An exposed leucine, set on a helix with arginine-rich stretches to either side, marked the middle of the binding site on the crossover junction endodeoxyribonuclease RusA. The starting design, a 66-residue minibinder, laid its first two helices across this surface. All structures and binding effects here were computed rather than measured, and they could be mistaken.

Target sequence: MILTLPFPPSFNGYWRSPNKGALKGRTLISESGRKFRANALASVLEQLRRRPKAITANVAVSIVLYPPTNQKRDLDNYFKALLDALTHAGVYADDSQIKDLHAVWGPVIKNGKAEVTIKEISA

Starting binder: QEEEEEREYEEFEMYMNAAKLLAKRLGGNGKDKIFRKHIKFLKEEVKKLSPKYAKKFRKEIKKLVQ

In silico complex, binder last:
């Protein structure tokens, strides 16, 4: 399975921590993170021609991140948002199914993107 | 309790925004076969949140396809 997704927000951009009200001290998905999850869900659905059916086996995941600019970026800051969005979209049931993870940078592309290859691992 | 209510609203918002993106990308003013299939899936997911959001989702979908 090969999916193309928008470029994810960084780890720090994905979360928010309210400092007021009943939710003070909780960690929540930021507005940027919610926009990314909605776009990722739409992208997964658009690329599937059928109702989503989550992979229940363990998986190997390969990622190519195409950054939107040539700014310095830490590769591992983008995994949480991306992998969480795939779980939310129903590609697989839980991030713990990922037993093999490979990631590289691709070239700079306007607005960026992520290409994700998911392969089931035989028991 | 209030955390659960905010999470429910945010989840509804994410489903609604996903539906809006699908309508824009797939086109066909709501007639596209794949669009209709995925909107049905999204309606089912929203229904799991509450009847309130299911009703709101149906209203907003009508606006998208007009």
């Amino acid at each position: 399975m090969i999916l193309t997704l928008p470029f994810p927000p960084s780890f720090n951009g994905y979360w928010r921590s309210p400092n007021k009200g009943a939710l003070k001290g909780r960690t929540l998905i930021s507005e940027s993170g919610r926009k990314f999850r909605a776009n990722a869900l739409a992208s997964v659905l658009e690329q599937l021609r059928r109702r989503p059916k989550a992979i229940t086996a363990n998986v190997a995941v390969s990622i190519v991140l195409y950054p939107p600019t040539n700014q310095k970026r830490d590769l591992d800051n983008y995994f949480k948002a991306l992998l969480d969005a795939l779980t939310h979209a129903g590609v697989y049931a839980d991030d713990s199914q990922i037993k093999d993870l490979h990631a590289v940078w691709g070239p700079v592309i306007k607005n960026g993107k992520a290409e994700v290859t998911i392969k089931e691992i035989s028991a | 309790q209030e955390e659960e209510e905010e999470r429910e609203y945010e989840e509804f918002e994410m489903y609604m925004n996903a539906a809006k993106l699908l309508a824009k990308r797939l086109g066909g003013n709501g007639k596209d076969k794949i669009f209709r299939k995925h909107i049905k899936f999204l309606k089912e997911e929203v229904k799991k949140l509450s009847p309130k959001y299911a009703k709101k989702f149906r209203k907003e979908i009508k606006k998208l396809v007009q």

Each round made replacements in the parent sequence, meaning the best binder up to that point. Residues of RusA are marked as the target's, and all others belong to the binder.

## Round 1

Relative to the parent sequence, Met14Gln with Arg25Val made a far poorer predicted binder. Met14 had rested against target Arg34 and Arg37, while Arg25 had hydrogen-bonded to target Asn39 and Ser43 and paired with target Glu46. The variant could not be placed reliably. Valine cannot make those polar contacts, although this round alone could not apportion blame.

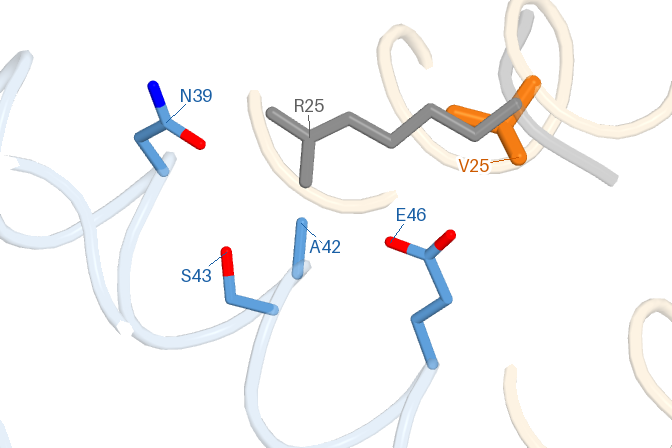
Arg25Val laid onto the parent's pose, with the old side chain gray, the new one orange and target Asn39, Ser43 and Glu46 blue. Only one of the repeated predictions is pictured each time, with dashes for its possible hydrogen bonds; the text follows the consensus of the predictions, so the two can differ.

## Round 2

With Met14Gln and Ile34Val, predicted binding held, and the parent stayed. Gln14 still lay against target Arg34 and hydrogen-bonded to target Arg37, while Val34, like isoleucine, met target Arg49. This tolerance of Gln14 pointed to Arg25Val as the earlier problem.

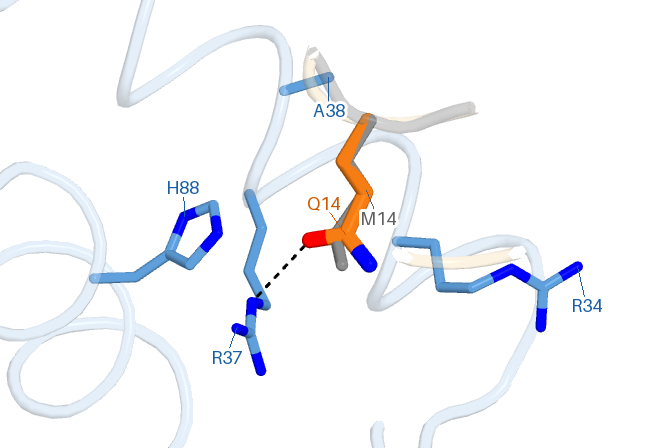
Met14Gln beside target Arg34 and Arg37.

## Round 3

The Leu22Arg and Lys37Tyr mutant looked like a large step backward in the prediction. Leu22 had nestled against target Ala42, Leu45 (the central leucine) and Glu46, and Lys37 against target Arg50. No dependable complex emerged. Burying a charge on that largely nonpolar patch was a plausible cause, but Tyr37 may have contributed.

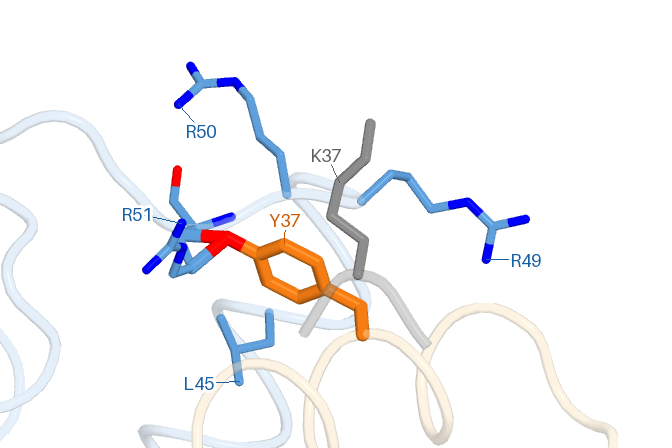
Lys37Tyr near target Arg49, Arg50 and Arg51.

## Round 4

Computed binding after Arg7Glu, Glu10Asp and Val65Leu was about unchanged, and none was kept. Glu7 removed a positive charge from beside target Arg26 but hardly reached that residue. The shorter Asp10 kept the salt bridge to target Arg34 and lost the one to target Arg16, so the effects may have cancelled. Position 65 stayed off the interface.

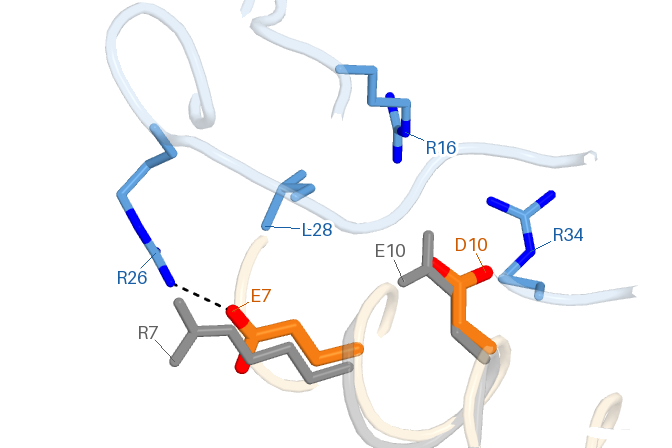
Glu10Asp and Arg7Glu with target Arg16, Arg26 and Arg34.

## Round 5

According to the prediction, Glu11Gln, Arg25Lys and Ile34Gln made the binder worse at holding the target. Gln11 retained the hydrogen bond to target His88, and Gln34 still touched target Arg49. Lys25 paired with target Glu46 but no longer bonded to target Asn39 or Ser43, suggesting that charge alone could not replace arginine's branched hydrogen-bonding group.

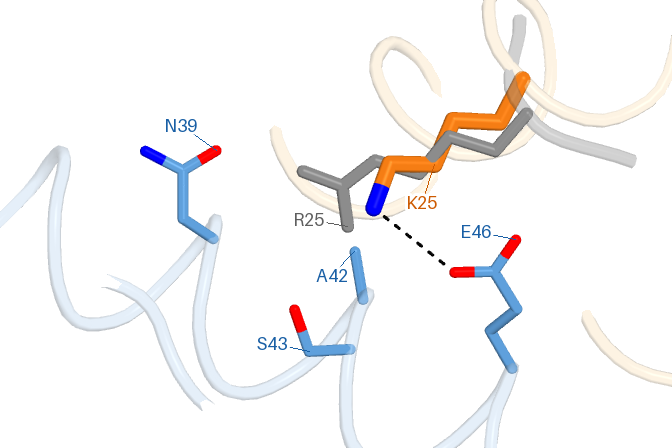
Arg25Lys facing target Asn39, Ser43 and Glu46.

## Round 6

The Arg25Leu and His38Tyr replacements badly hurt modelled binding. His38 had hydrogen-bonded to the backbone of target Leu45 and leaned on target Leu45 and Arg50. The variant's position was too uncertain to read new contacts, but leucine could not have supplied the polar network of Arg25.

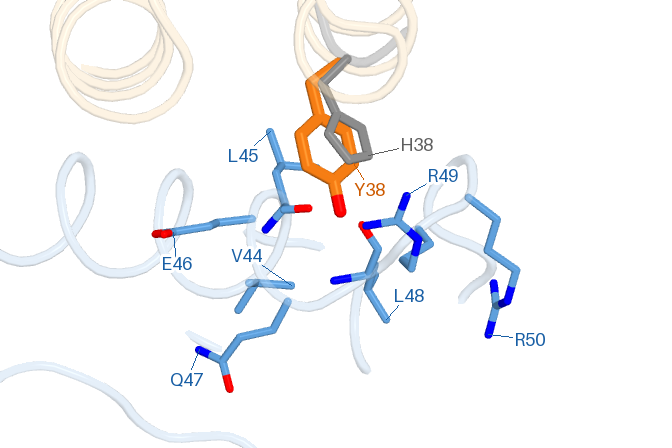
His38Tyr overlaid on the parent's pose, near target Leu45, Arg49 and Arg50.

## Round 7

Compared with the parent sequence, Glu10Leu, Met14Asn and Leu22Lys gave a much poorer predicted binder, with no trustworthy bound arrangement. Leu10 removed the charge that had paired with target Arg16 and Arg34, and Asn14 offered less nonpolar surface. Lys22 again put a charge where leucine had met target Leu45. Any of these could have mattered.

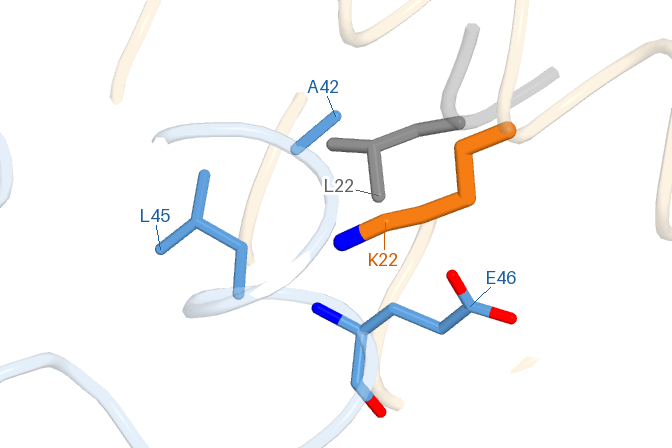
Leu22Lys laid onto the parent's pose, by target Ala42, Leu45 and Glu46.

## Round 8

With Arg25Leu and His38Phe, computed binding worsened sharply. Neither new side chain could form its predecessor's hydrogen bonds, and the binder found no convincing placement. Loss of Arg25, shared with rounds 1 and 6, was the likelier cause.

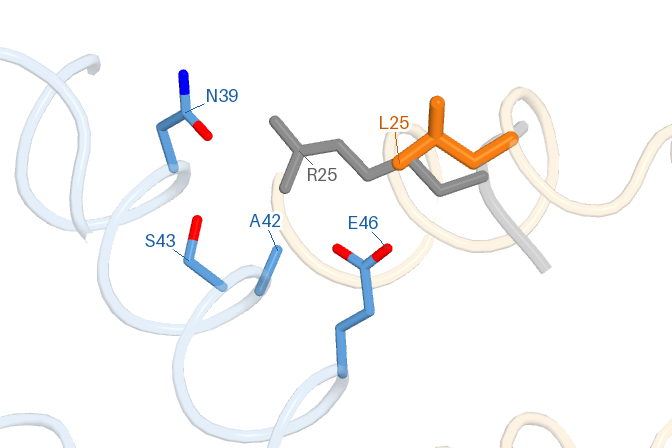
Arg25Leu superimposed on the parent's pose, opposite target Asn39, Ser43 and Glu46.

## Round 9

The Glu10Ile, His38Phe and Glu44Lys mutant looked like a step backward in the model. Phe38 lost histidine's backbone hydrogen bond but spread over target Leu45, Glu46, Arg49 and Arg50. Ile10 gave up the salt bridges to target Arg16 and Arg34, and Lys44 turned attraction to target Arg51 into a like-charge encounter. Losing acids opposite these arginines may have explained the decline.

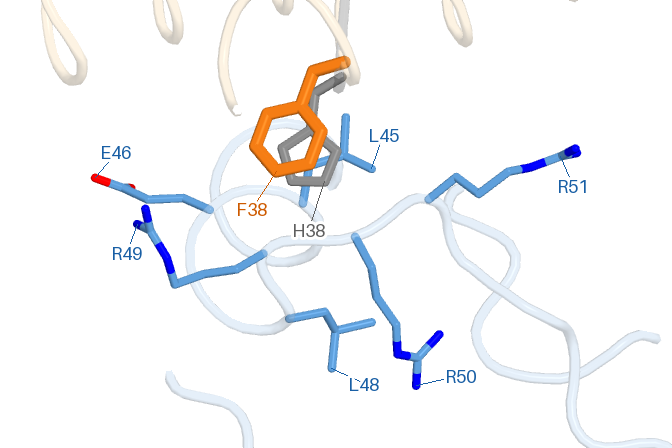
His38Phe among target Leu45, Glu46, Arg49 and Arg50.

## Round 10

Predicted binding after Met14Ile, Phe41Trp and Lys43Arg improved, and this variant became the parent sequence. Ile14 kept methionine's partners and added target Ala38. The larger ring of Trp41 reached target Leu41 while still covering target Leu45, Arg51 and Pro52. Position 43 made no lasting contact before or after. Broader nonpolar packing plausibly helped, though no single replacement could be credited.

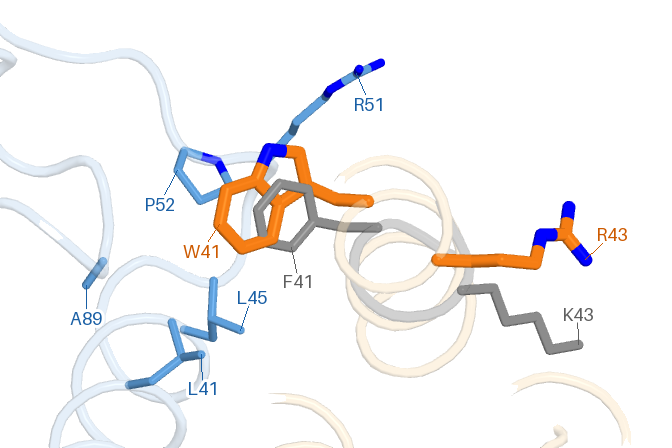
Phe41Trp and Lys43Arg, with target Leu41, Leu45, Arg51 and Pro52.

## Round 11

By the prediction, Ala18Tyr and Ile34Leu left the binder far worse at holding the target. Ala18 had sat close against target Ala38 and Leu41, and Ile34 against target Arg49. No reliable structure resulted, perhaps because tyrosine could not fit into the space alanine had occupied.

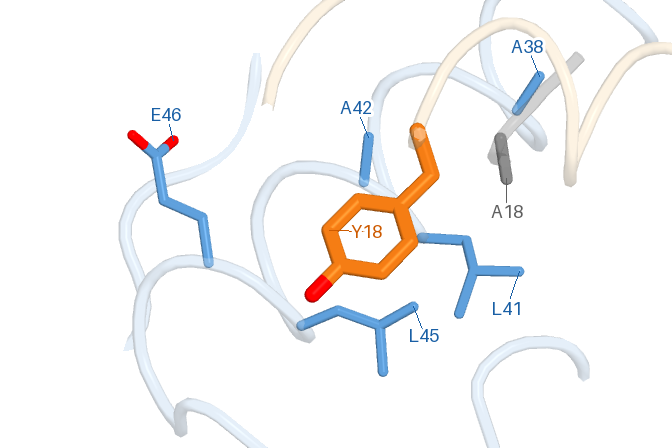
Ala18Tyr beside target Ala38, Leu41 and Ala42.

## Round 12

Together, Glu10Trp, Leu26Gln and His38Tyr hurt predicted binding. Trp10 touched target Arg34 without glutamate's salt bridges, and Gln26 lost an already marginal contact. Tyr38 lay against target Leu41 and Leu45, giving up the backbone hydrogen bond and target Arg49 and Arg50. Trp41 meanwhile lost those same leucines, suggesting that the rings competed for space.

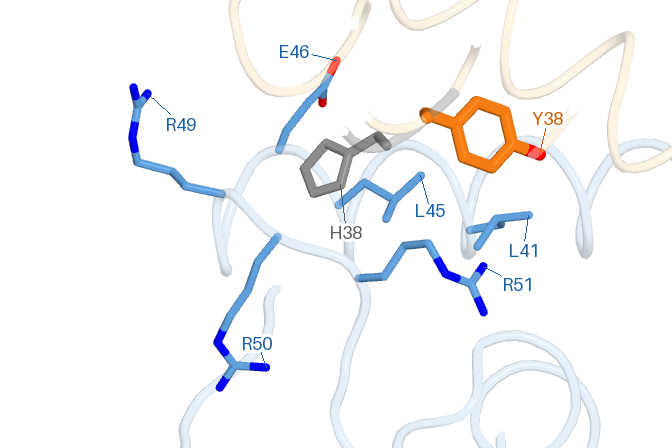
His38Tyr with target Leu41, Leu45, Arg49 and Arg50.

## Round 13

Relative to the parent sequence, Tyr15Thr and Trp41Asp made an equivalent predicted binder and were not adopted. Thr15 let go of target Leu41 and His88, and Asp41 only grazed target Arg51, whose salt bridge passed from binder Glu44 to binder Glu45. The contacts did not explain why losing so much packing cost so little.

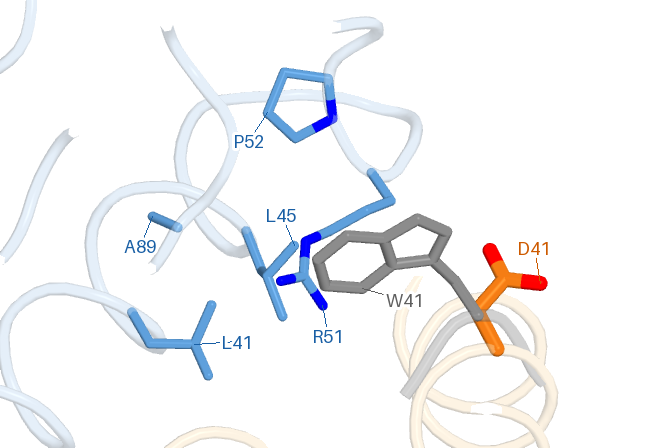
Trp41Asp near target Leu41, Leu45 and Arg51.

## Round 14

With Ile14Thr and Tyr15Gln, modelled binding held, leaving the parent in place. Thr14 kept target Arg37 but lost target Arg34 and Ala38. Gln15 stayed on target Leu41 and exchanged contact with target His88 for a hydrogen bond to target Arg51, which may have offset the reduced packing.

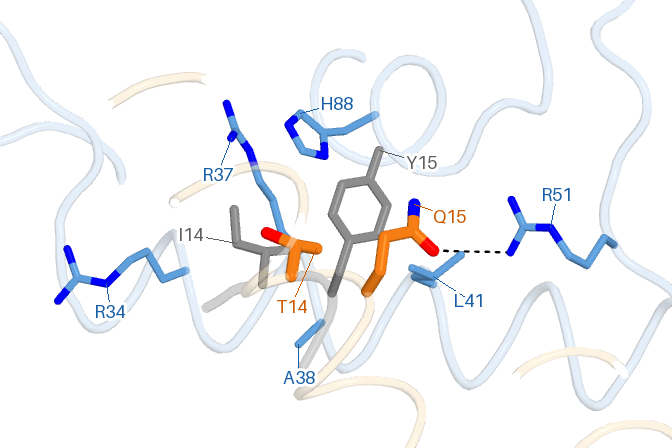
Ile14Thr and Tyr15Gln with target Arg37, Leu41, Arg51 and His88.

## Round 15

The Ile34Leu and His38Phe mutant looked like an improvement in the prediction and became the parent sequence. Leu34 kept the contact with target Arg49. Phe38 covered target Leu45, Arg49 and Arg50 as histidine had, without the hydrogen bond. A nonpolar ring may have better suited the leucine and the arginines' hydrocarbon stems, though the replacements were not separated. The tolerance of Leu34 also implicated Tyr18 in round 11.

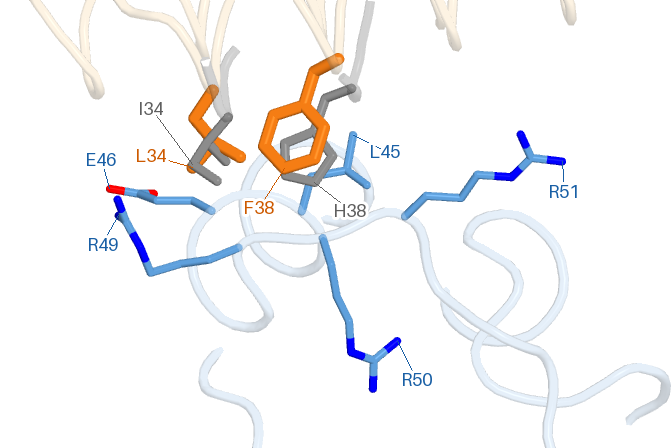
His38Phe and Ile34Leu against target Leu45, Arg49 and Arg50.

## Round 16

Computed binding after Glu10Trp, Ala18Met and Arg25Lys was greatly reduced. Trp10 traded its salt bridges for packing against target Leu28 and Arg34, and Lys25 bonded to target Ser43 and Glu46 but not target Asn39. Met18 kept alanine's partners, yet its bulk may have disturbed neighbours: Glu11 lost target His88, and Tyr15 lost target Leu41.

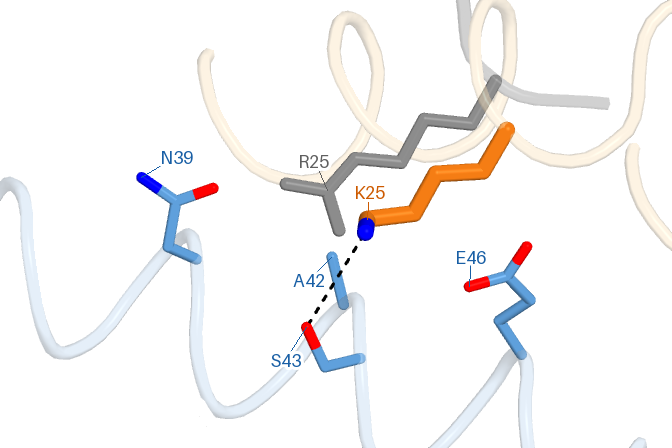
Arg25Lys beside target Asn39, Ala42, Ser43 and Glu46.

## Round 17

According to the prediction, Glu3Asp and Leu42Thr weakened the binder's hold. Asp3 preserved the contacts with target Leu23 and Arg26, salt bridge included. Thr42 lost leucine's light touch on target Leu41 and Leu45, while Phe38 shifted from target Arg49 and Arg50 toward target Leu41. Leu42 may therefore have helped position that ring.

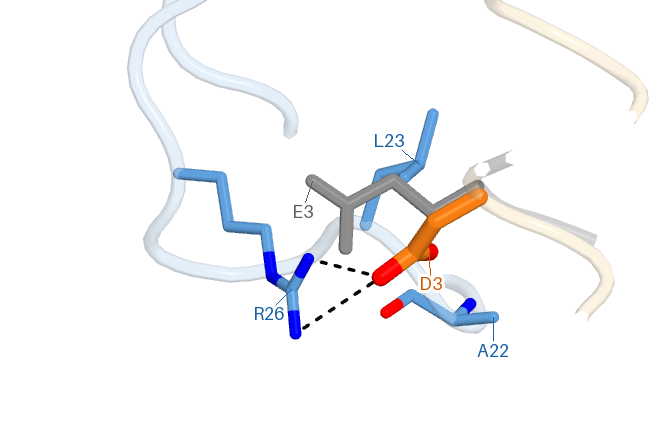
Glu3Asp near target Ala22, Leu23 and Arg26.

## Round 18

The Ala18Phe, Arg25His and Trp41Phe replacements severely hurt predicted binding, and no credible complex was obtained. Phenylalanine had been accommodated at position 41 in the starting design. Suspicion thus fell on Phe18 crowding target Ala38 and Leu41, and on His25 being too short for arginine's polar contacts.

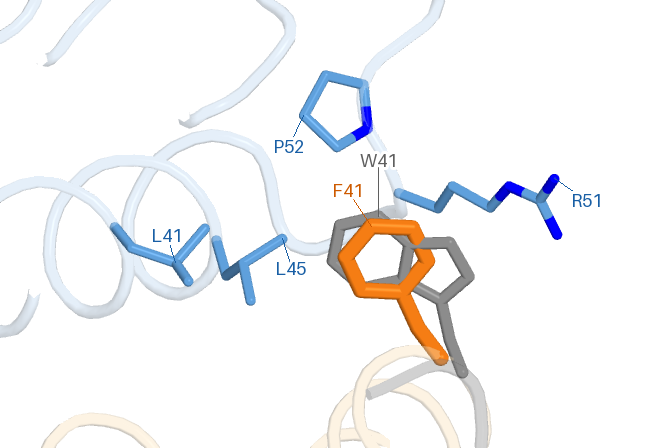
Trp41Phe overlaid on the parent's pose, by target Leu41, Leu45 and Arg51.

## Round 19

Against the parent sequence, Glu10Asp, Ile14Met and Phe38His made a poorer predicted binder. Asp10 kept the salt bridges to target Arg16 and Arg34, and Met14 lost target Ala38. His38 regained the backbone hydrogen bond to target Leu45 but lost target Arg49. This was consistent with packing mattering more than that bond, without isolating the cause.

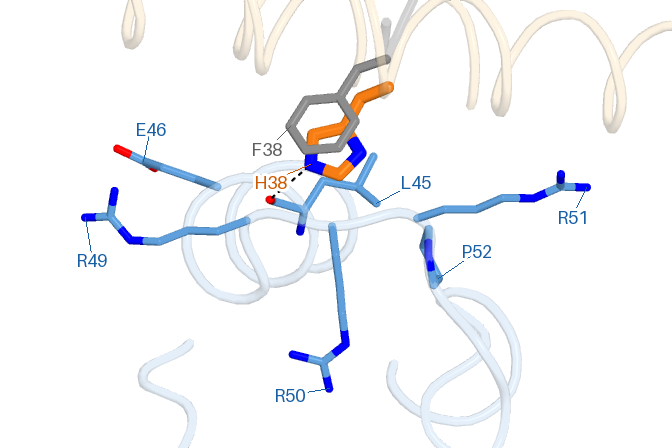
Phe38His with target Leu45, Arg49 and Arg50.

## The resulting design

The best design came from round 15 and carried Met14Ile, Ile34Leu, His38Phe, Phe41Trp and Lys43Arg. Its predicted binding was far better than the starting design's, with a confidently modelled interface.

Final binder: QEEEEEREYEEFEIYMNAAKLLAKRLGGNGKDKLFRKFIKWLREEVKKLSPKYAKKFRKEIKKLVQ

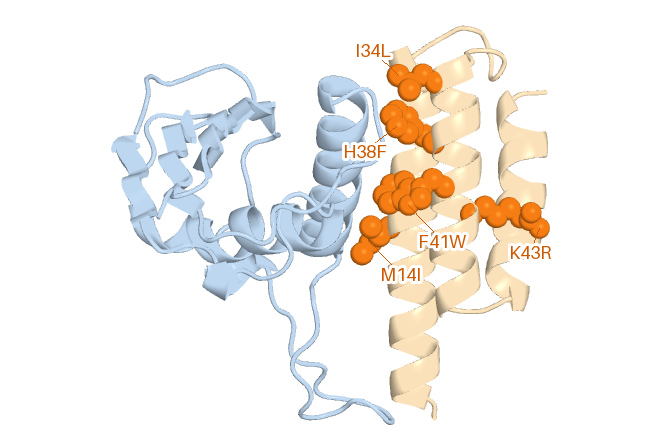
The whole final complex, with the target pale blue, the binder pale orange and side chains differing from the start as orange spheres.

## What the target wanted

The predictions favored an acidic stretch on the first helix, where Glu3, Glu6, Glu10 and Glu13 faced target Arg16, Arg26 and Arg34. Aspartate could be tolerated at position 10, whereas every variant with a nonpolar residue there fared worse. Further along, they favored Arg25 against target Asn39, Ser43 and Glu46. Every variant lacking it declined, even with lysine, though always alongside other replacements.

Around target Ala38, Leu41, Leu45 and Arg49, the predictions favored fitted nonpolar side chains: Ile14, a small Ala18, Leu22, Leu34 and Phe38, perhaps supported by Leu42. Tyr15 and Trp41 added packing but were replaceable, and position 14 also accepted glutamine or threonine. The features to avoid appeared to be bulk at position 18, positive charge at 22, tyrosine at 38, and loss of either the acid at 10 or the arginine at 25.